# Nanobody replacements against pyrrolidone-carboxylate peptidase

The target was pyrrolidone-carboxylate peptidase.

Target sequence: MRTLVTGFGPFLTVTDNPSQRLAEGSGRPFEVLEVSYAAADAFLASLDPERFDTLLMLGVAKGRELPTPELYARNWRGDTPDVQGKSLPGPIEPSEPLLIESTLWDPHLLADLEVSLNLHTSLDAGSYLCNYASYRALRMFPKKRIGFLHVPPFEKLPQDRQADLLAAVLQKIEA

Starting nanobody, numbered sequentially rather than by an antibody scheme: QVQLQESGGGLVQPGGSLRLSCAASGTSIDKYALGWYRQAPGKERELVASILSNGVTSYAESVEGRFTISRDNVKNTLYLQMNSLKPEDTAMYYCRDKNDGSWGQGTQVTVSS

Here is the predicted structure of the unmutated complex.
Amino acid sequence: MRTLVTGFGPFLTVTDNPSQRLAEGSGRPFEVLEVSYAAADAFLASLDPERFDTLLMLGVAKGRELPTPELYARNWRGDTPDVQGKSLPGPIEPSEPLLIESTLWDPHLLADLEVSLNLHTSLDAGSYLCNYASYRALRMFPKKRIGFLHVPPFEKLPQDRQADLLAAVLQKIEA
Amino acid sequence: QVQLQESGGGLVQPGGSLRLSCAASGTSIDKYALGWYRQAPGKERELVASILSNGVTSYAESVEGRFTISRDNVKNTLYLQMNSLKPEDTAMYYCRDKNDGSWGQGTQVTVSS
Repeated sequence: MRTLVTGFGPFLTVTDNPSQRLAEGSGRPFEVLEVSYAAADAFLASLDPERFDTLLMLGVAKGRELPTPELYARNWRGDTPDVQGKSLPGPIEPSEPLLIESTLWDPHLLADLEVSLNLHTSLDAGSYLCNYASYRALRMFPKKRIGFLHVPPFEKLPQDRQADLLAAVLQKIEA
Repeated sequence: QVQLQESGGGLVQPGGSLRLSCAASGTSIDKYALGWYRQAPGKERELVASILSNGVTSYAESVEGRFTISRDNVKNTLYLQMNSLKPEDTAMYYCRDKNDGSWGQGTQVTVSS
């Protein structure tokens, strides 16, 4: 099982993004994405589907206490500008449904994460770059296992604890 | 499903140029993430250049600055402009839907003095 992990760099008031640190320490091939539409698209353009089976994307969510699988990505960009100042509010693909389901987070895996690790599923990934990247990846690579995991700030859950949880999640993904 | 056919390969001297074509049928190419791949003898196939449905491109380090991927939506054709060719660019070249295309026969590019 070949897993690629991504995290995001600094943006807005987040000067040290936990998703970057967790991706860097994941023990898997990884990329850290600038929080911009251009960087998300460049990353996706660079991907070779012959070289990975699973894409696990990480991003920070200030309102979460634990790592949180996102069951859906939304076909929507909010109006908050990215780090390069670009604002593109509206549907990502105007003729497509509002929601797309993750191809990584199946019901059996989610139940195991809840029972063994106390990690609960979210149904709303928001409408910023984390959601955009996830939506685009799912649309572009429908035969790959693609999921998004929101992670809390290190102030809410220390880095070493989150790294242990991520390692456990990765083992279950790769089982 | 998009169906793609490669052409435009040939024998060229080092430093020369070629333009590969990839004619599409069945549907419009602007809806797909498309790529040019190459396979040299004894090596794995590698992604050389790609273009997303929104026009964003990416290149392998070995060809960046020398190769240009583009598409013509009127002719429904993907192109690979290859400049400053080197012997190590010798390979069979394939165009493909990055997600779900089968491999075609490809078009041979040979860079030799």

All structures and binding outcomes here were predictions, with no experimental measurements behind them.

## Trial 1: p.Lys98Ile

The binder's predicted affinity following p.Lys98Ile fell sharply relative to the parent, here the starting design. In CDR3, Lys98 had hydrogen-bonded to the target backbone at Leu44, Ala45 and Leu47, where a helix ended, and rested against target Pro49. The variant could not be placed reliably on the target. Isoleucine, shorter and branched near the backbone, may have fitted this site poorly.

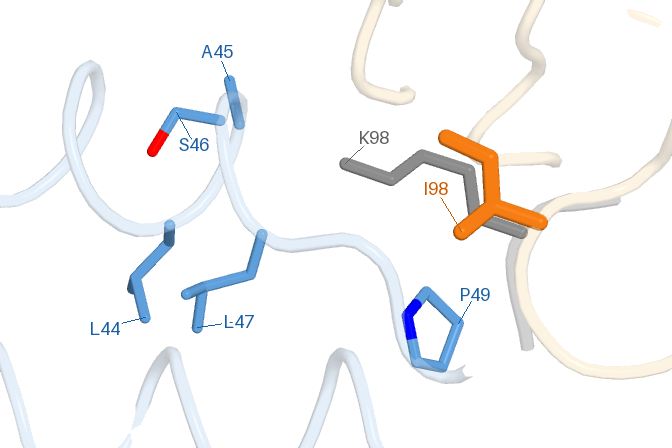
The p.Lys98Ile site, with the old side chain gray, the new one orange, and target Leu44, Ala45, Leu47 and Pro49 blue. Dashes in these pictures mark polar contacts in a single prediction; the description keeps to bonds found in a majority of the models.

## Trial 2: p.Ser50Asn, p.Thr57Arg, p.Asn99Ala

With p.Ser50Asn, p.Thr57Arg and p.Asn99Ala, affinity was expected to drop far below the parent's. In CDR2, Ser50 had hydrogen-bonded to the backbone of target Ala45, which binder Thr57 only grazed, while Asn99 in CDR3 had lain against target Pro142. No dependable complex emerged, and the loss could not be assigned to one replacement.

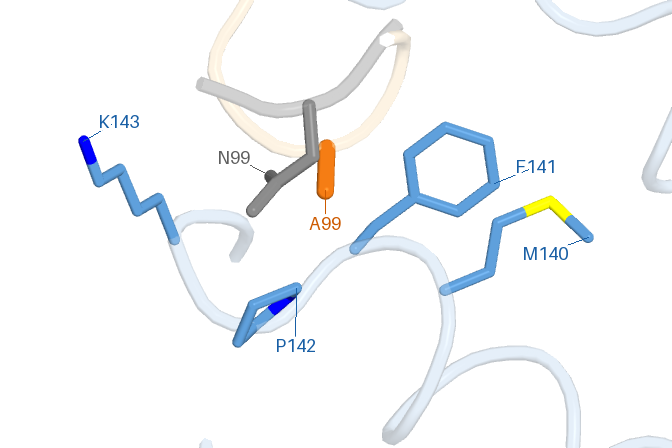
The p.Asn99Ala site with target Met140, Phe141, Pro142 and Lys143.

## Trial 3: p.Lys98Met

After p.Lys98Met, the binder was predicted to hold the target about as tightly as the parent, which was retained. Met98 gave up lysine's hydrogen bonds but still packed against target Pro49. Set beside isoleucine, this suggested that a flexible, unbranched side chain could serve here even without those bonds.

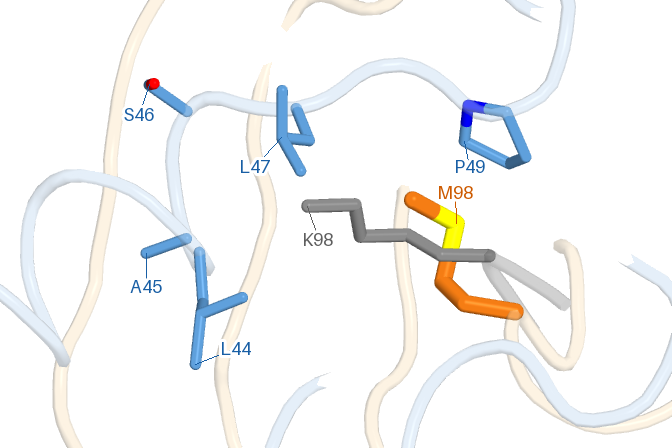
The p.Lys98Met site with target Leu44, Ala45, Leu47 and Pro49.

## Trial 4: p.Ser53Asp

The p.Ser53Asp variant was predicted to bind more strongly than the parent and took its place. Ser53 in CDR2 had only brushed target Arg136, whereas aspartate formed a salt bridge with that helix residue. The attraction apparently outweighed the cost of approaching the target's negatively charged Glu93.

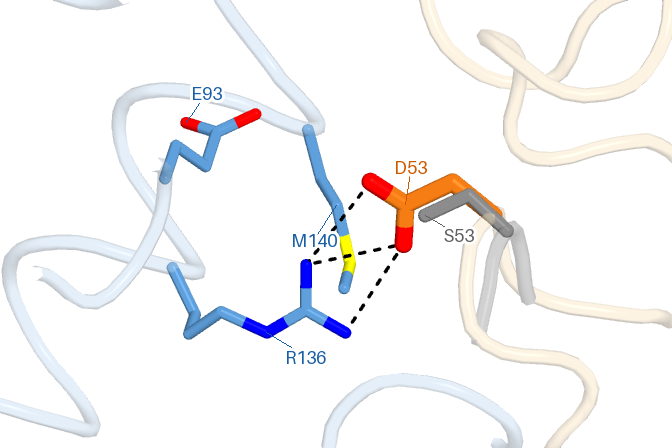
The p.Ser53Asp site with target Glu93, Arg136 and Met140.

## Trial 5: p.Val56Met, p.Ser58Asp, p.Arg96Lys

Computed affinity following p.Val56Met, p.Ser58Asp and p.Arg96Lys decreased relative to the parent. In CDR2, position 56 still met target Asp41, and position 58 still met target Ala45 and Ser46. In CDR3, Arg96's salt bridge to target Glu50 dwindled to a marginal contact with lysine.

That loss, or an added carboxylate near an acidic stretch of the target, may have been responsible. New contacts from binder Tyr37 to target Asp48 and binder Asn99 to target Phe141 did not compensate.

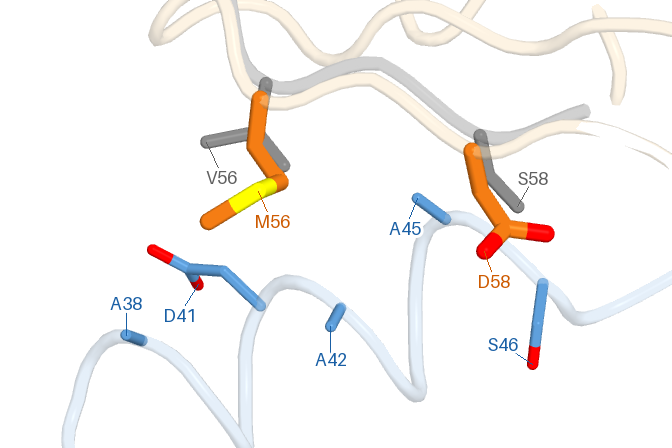
The p.Val56Met and p.Ser58Asp sites with target Asp41, Ala45 and Ser46.

## Trial 6: p.Asp53Ser, p.Lys98Met, p.Gly101Leu

With p.Asp53Ser, p.Lys98Met and p.Gly101Leu, affinity was expected to fall steeply from the parent's. The binding arrangement was uncertain, but serine could not keep the salt bridge to target Arg136. The sequence differed from the trial 3 variant only by Leu101 in CDR3, suggesting that leucine added a penalty where glycine had made no lasting contact.

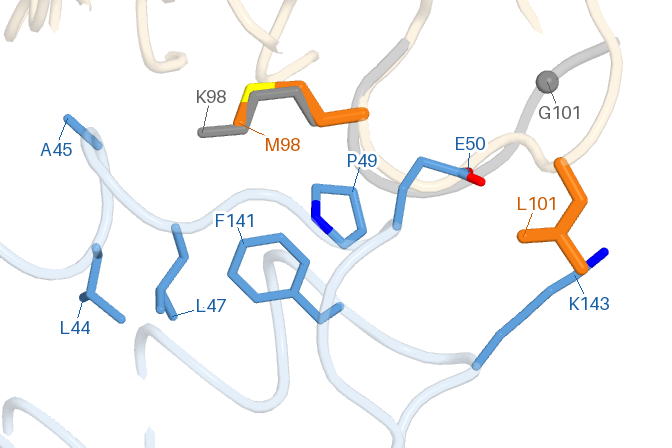
The p.Lys98Met and p.Gly101Leu sites, overlaid on the parent's pose, with target Leu47, Pro49, Glu50 and Phe141.

## Trial 7: p.Asn99Thr

After p.Asn99Thr, the modelled binder held the target far more tightly than the parent and was carried forward. Like asparagine, Thr99 hydrogen-bonded to the backbone of target Met140 and packed against target Met140 and Pro142.

The new contacts appeared in CDR1, where Tyr32 now hydrogen-bonded to target Glu93 and Arg139 and leaned on that glutamate. The compact, branched threonine may have settled the loops into a better fit.

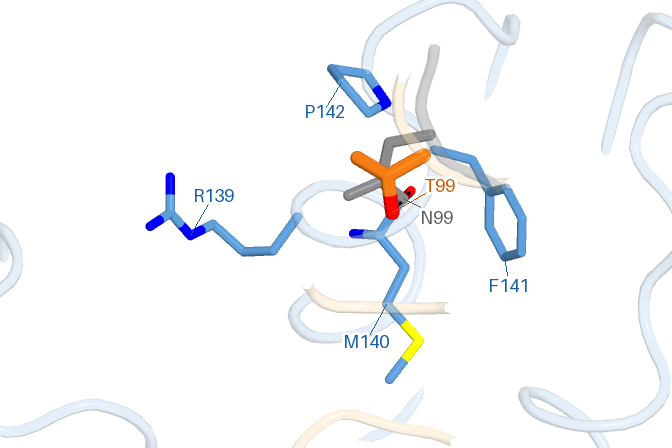
The p.Asn99Thr site with target Arg139, Met140, Phe141 and Pro142.

## Trial 8: p.Ala33Lys

The p.Ala33Lys variant was predicted to bind much more weakly than the parent. Ala33 in CDR1 had made no consistent contact. Lysine formed a salt bridge with target Glu93 and touched target Met140, but also approached the positive charge of target Arg136. Binder Tyr37 lost target Asp48, and binder Leu52 lost target Leu44. In this background, repulsion and crowding probably outweighed the new bridge.

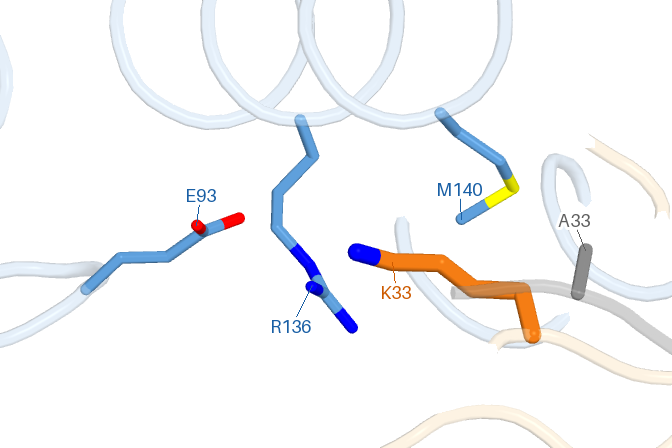
The p.Ala33Lys site with target Glu93, Arg136 and Met140.

## Trial 9: p.Gly101Leu

Predicted affinity following p.Gly101Leu dropped far below the parent's. Leucine scarcely reached target Glu50, while binder Tyr32 lost its hydrogen bonds to target Glu93 and Arg139. Gains from binder Ala33 to target Met140 and binder Lys98 to the backbone of target Leu44 were insufficient. Glycine's small size or flexibility may have supported the shape of CDR3.

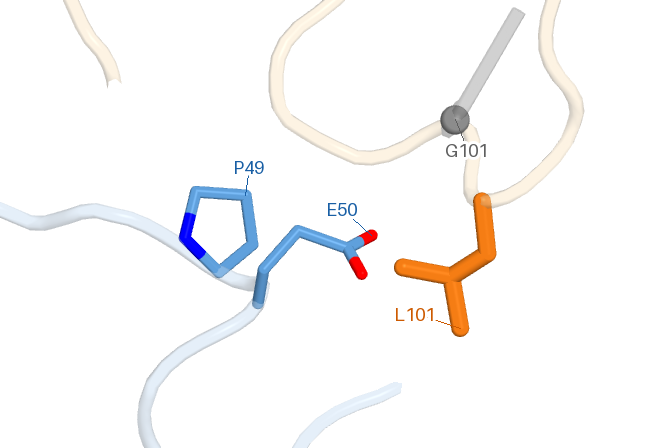
The p.Gly101Leu site with target Pro49 and Glu50.

## Trial 10: p.Tyr32Asn, p.Leu52Val, p.Val56Pro

With p.Tyr32Asn, p.Leu52Val and p.Val56Pro, a large decrease from the parent's affinity was expected. Binder Asn32 lacked tyrosine's hydrogen bonds and only skimmed target Met140. In CDR2, the shorter Val52 kept target Ala45 and Met140 but lost Asp41 and Leu44, while Pro56 still met target Asp41.

Thinner packing plausibly contributed, despite new contacts from binder Asp53 to target Met140 and binder Asn54 to target Arg136. The replacements were not tested separately.

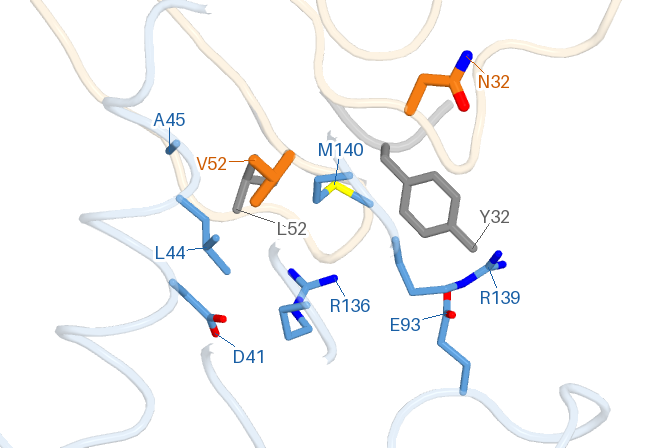
The p.Leu52Val and p.Tyr32Asn sites with target Asp41, Leu44, Glu93, Arg139 and Met140.

## Trial 11: p.Asp53Glu

After p.Asp53Glu, the binder was predicted to hold the target far more loosely than the parent. Glutamate kept the salt bridge to target Arg136, and binder Ala33 gained contact with target Met140, but binder Tyr32 lost its bonds to target Glu93 and Arg139. Accommodating the longer acid may have displaced CDR1.

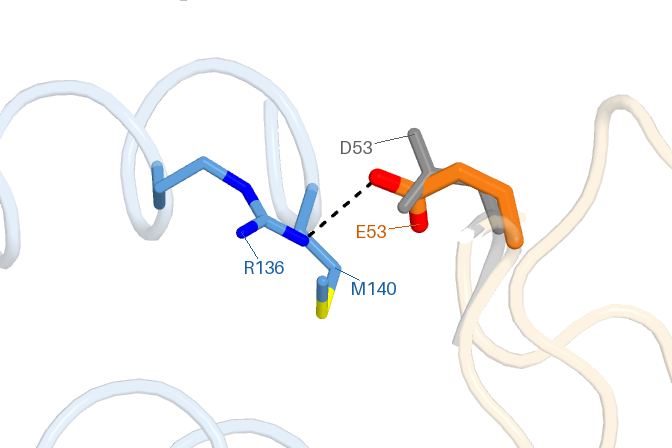
The p.Asp53Glu site with target Arg136 and Met140.

## Trial 12: p.Thr57Ser, p.Ser58Arg, p.Thr99Val

The variant with p.Thr57Ser, p.Ser58Arg and p.Thr99Val showed much weaker computed binding than the parent. Binder Ser57 made no stable contact, and Arg58 lay against target Ala42 and Ala45, leaving Ser46. Binder Val99, shaped like threonine but lacking its hydroxyl, kept target Pro142 and lost both the hydrogen bond and the packing at target Met140.

Binder Tyr32 again lost its hydrogen bonds, although binder Asp100 gained a salt bridge to target Lys143. The missing hydroxyl was a plausible cause but was not isolated.

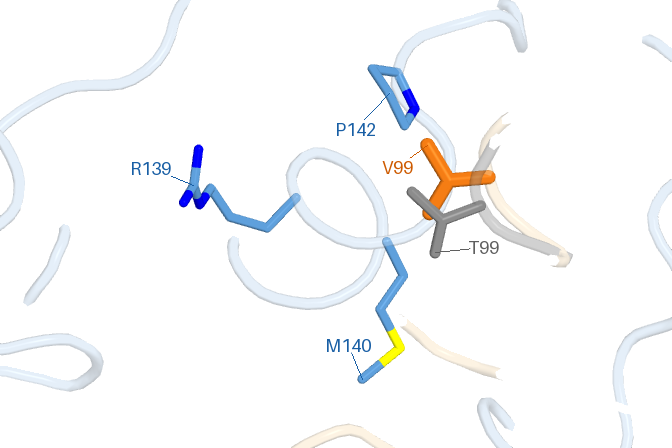
The p.Thr99Val site with target Arg139, Met140 and Pro142.

## Trial 13: p.Tyr32Gly, p.Asp53Ser, p.Gly101Leu

With p.Tyr32Gly, p.Asp53Ser and p.Gly101Leu, affinity was expected to sink far below the parent's. No trustworthy placement was obtained. The variant lacked the side chains that had engaged target Glu93, Arg139 and Arg136 and carried a leucine already unfavorable alone, so several penalties may have combined.

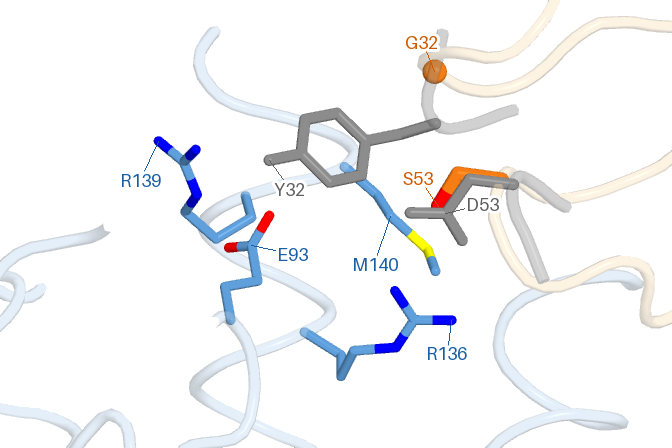
The p.Tyr32Gly and p.Asp53Ser sites, overlaid on the parent's pose, with target Glu93, Arg136, Arg139 and Met140.

## Trial 14: p.Tyr32Val, p.Ala33Lys, p.Lys98Met

After p.Tyr32Val, p.Ala33Lys and p.Lys98Met, the binder was predicted to grip the target more tightly and became the new parent. Binder Lys33 took over Lys98's role, hydrogen-bonding to the target backbone at Leu44, Ala45 and Leu47 and packing against target Ala45 and Phe141. Exposed carbonyls at a helix end generally suit such a positive group.

Binder Met98 kept target Pro49, while Val32 gave up tyrosine's bonds and only grazed target Met140. Binder Asp53 gained packing against target Met140, and binder Asp100 formed a salt bridge with target Lys143. The contrast with trial 8 suggested that removing Lys98 freed the site for Lys33, though Val32's part remained unresolved.

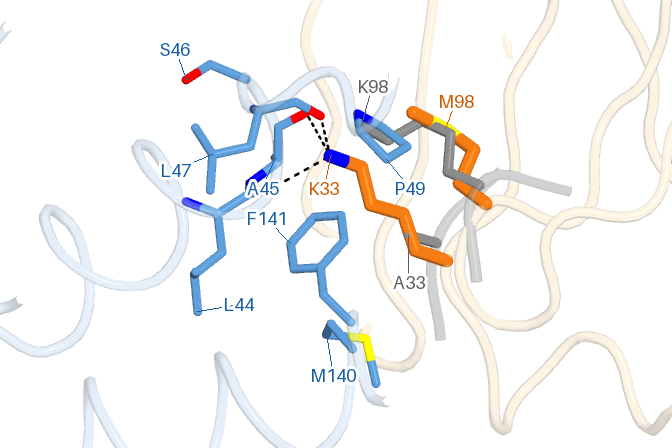
The p.Lys98Met and p.Ala33Lys sites with target Leu44, Ala45, Leu47, Pro49 and Phe141.

## Trial 15: p.Leu52Gln, p.Asp53Lys, p.Ser58Trp

The variant with p.Leu52Gln, p.Asp53Lys and p.Ser58Trp was predicted to bind far more weakly than the parent. Binder Lys53 traded the salt bridge with target Arg136 for one with Glu93, close to the target's positive Arg139. Binder Gln52 hydrogen-bonded to target Arg136 and the backbone of target Asp41, while binder Asn54 lost its bond to that aspartate. Binder Trp58 kept serine's partners, and Lys33 gained contact with target Met140.

The charge reversal, or a polar group in a largely nonpolar patch, could have explained the loss.

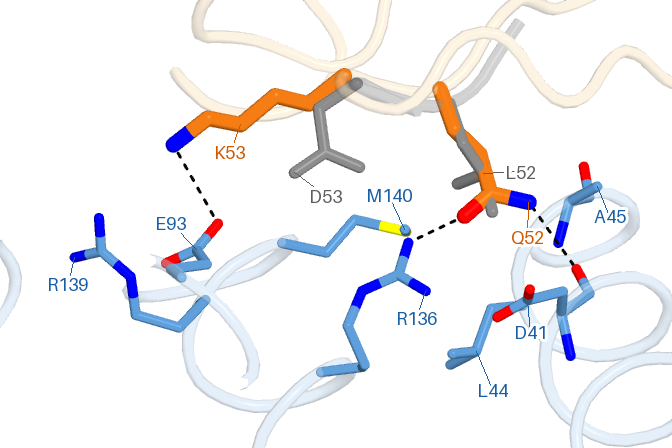
The p.Leu52Gln and p.Asp53Lys sites with target Asp41, Glu93, Arg136 and Arg139.

## The resulting design

The trial 14 variant was best overall, with far stronger predicted binding than the start. It carried p.Tyr32Val, p.Ala33Lys, p.Ser53Asp, p.Lys98Met and p.Asn99Thr.

Final sequence: QVQLQESGGGLVQPGGSLRLSCAASGTSIDKVKLGWYRQAPGKERELVASILDNGVTSYAESVEGRFTISRDNVKNTLYLQMNSLKPEDTAMYYCRDMTDGSWGQGTQVTVSS

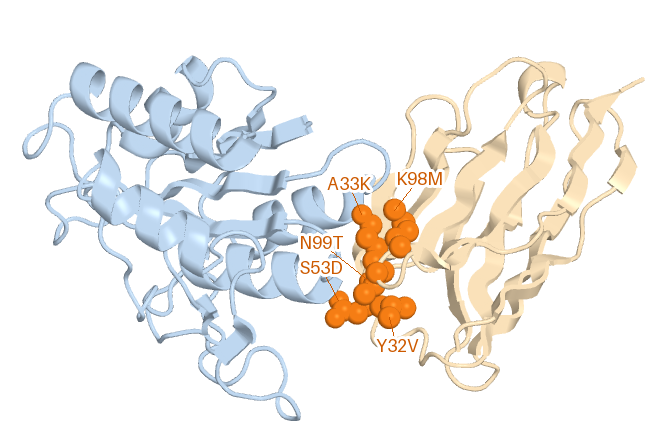
The final complex, with the target pale blue, the binder pale orange and side chains differing from the start as orange spheres.

## What the predictions favored

The predictions favored a binder lysine bonding to the target backbone at Leu44, Ala45 and Leu47, best supplied from position 33 alongside Val32 and Met98. They also favored a short acid at binder position 53 facing target Arg136, and threonine at 99 against target Met140 and Pro142.

The best design retained nonpolar Leu52 between the target helices, and hydrogen bonds from binder Tyr37, Ser50 and Asn54 to target Asp48, Ala45 and Asp41, respectively. Binder Arg96 and Asp100 supplied opposite charges to target Glu50 and Lys143.

On the binder, the predictions argued against isoleucine at 98, glutamate at 53, leucine in place of Gly101, and adding Lys33 while Tyr32 and Lys98 remained. Shortening Leu52 or making it polar, reversing the charge at 53 and removing the hydroxyl at 99 also looked unfavorable, though only tested in combinations.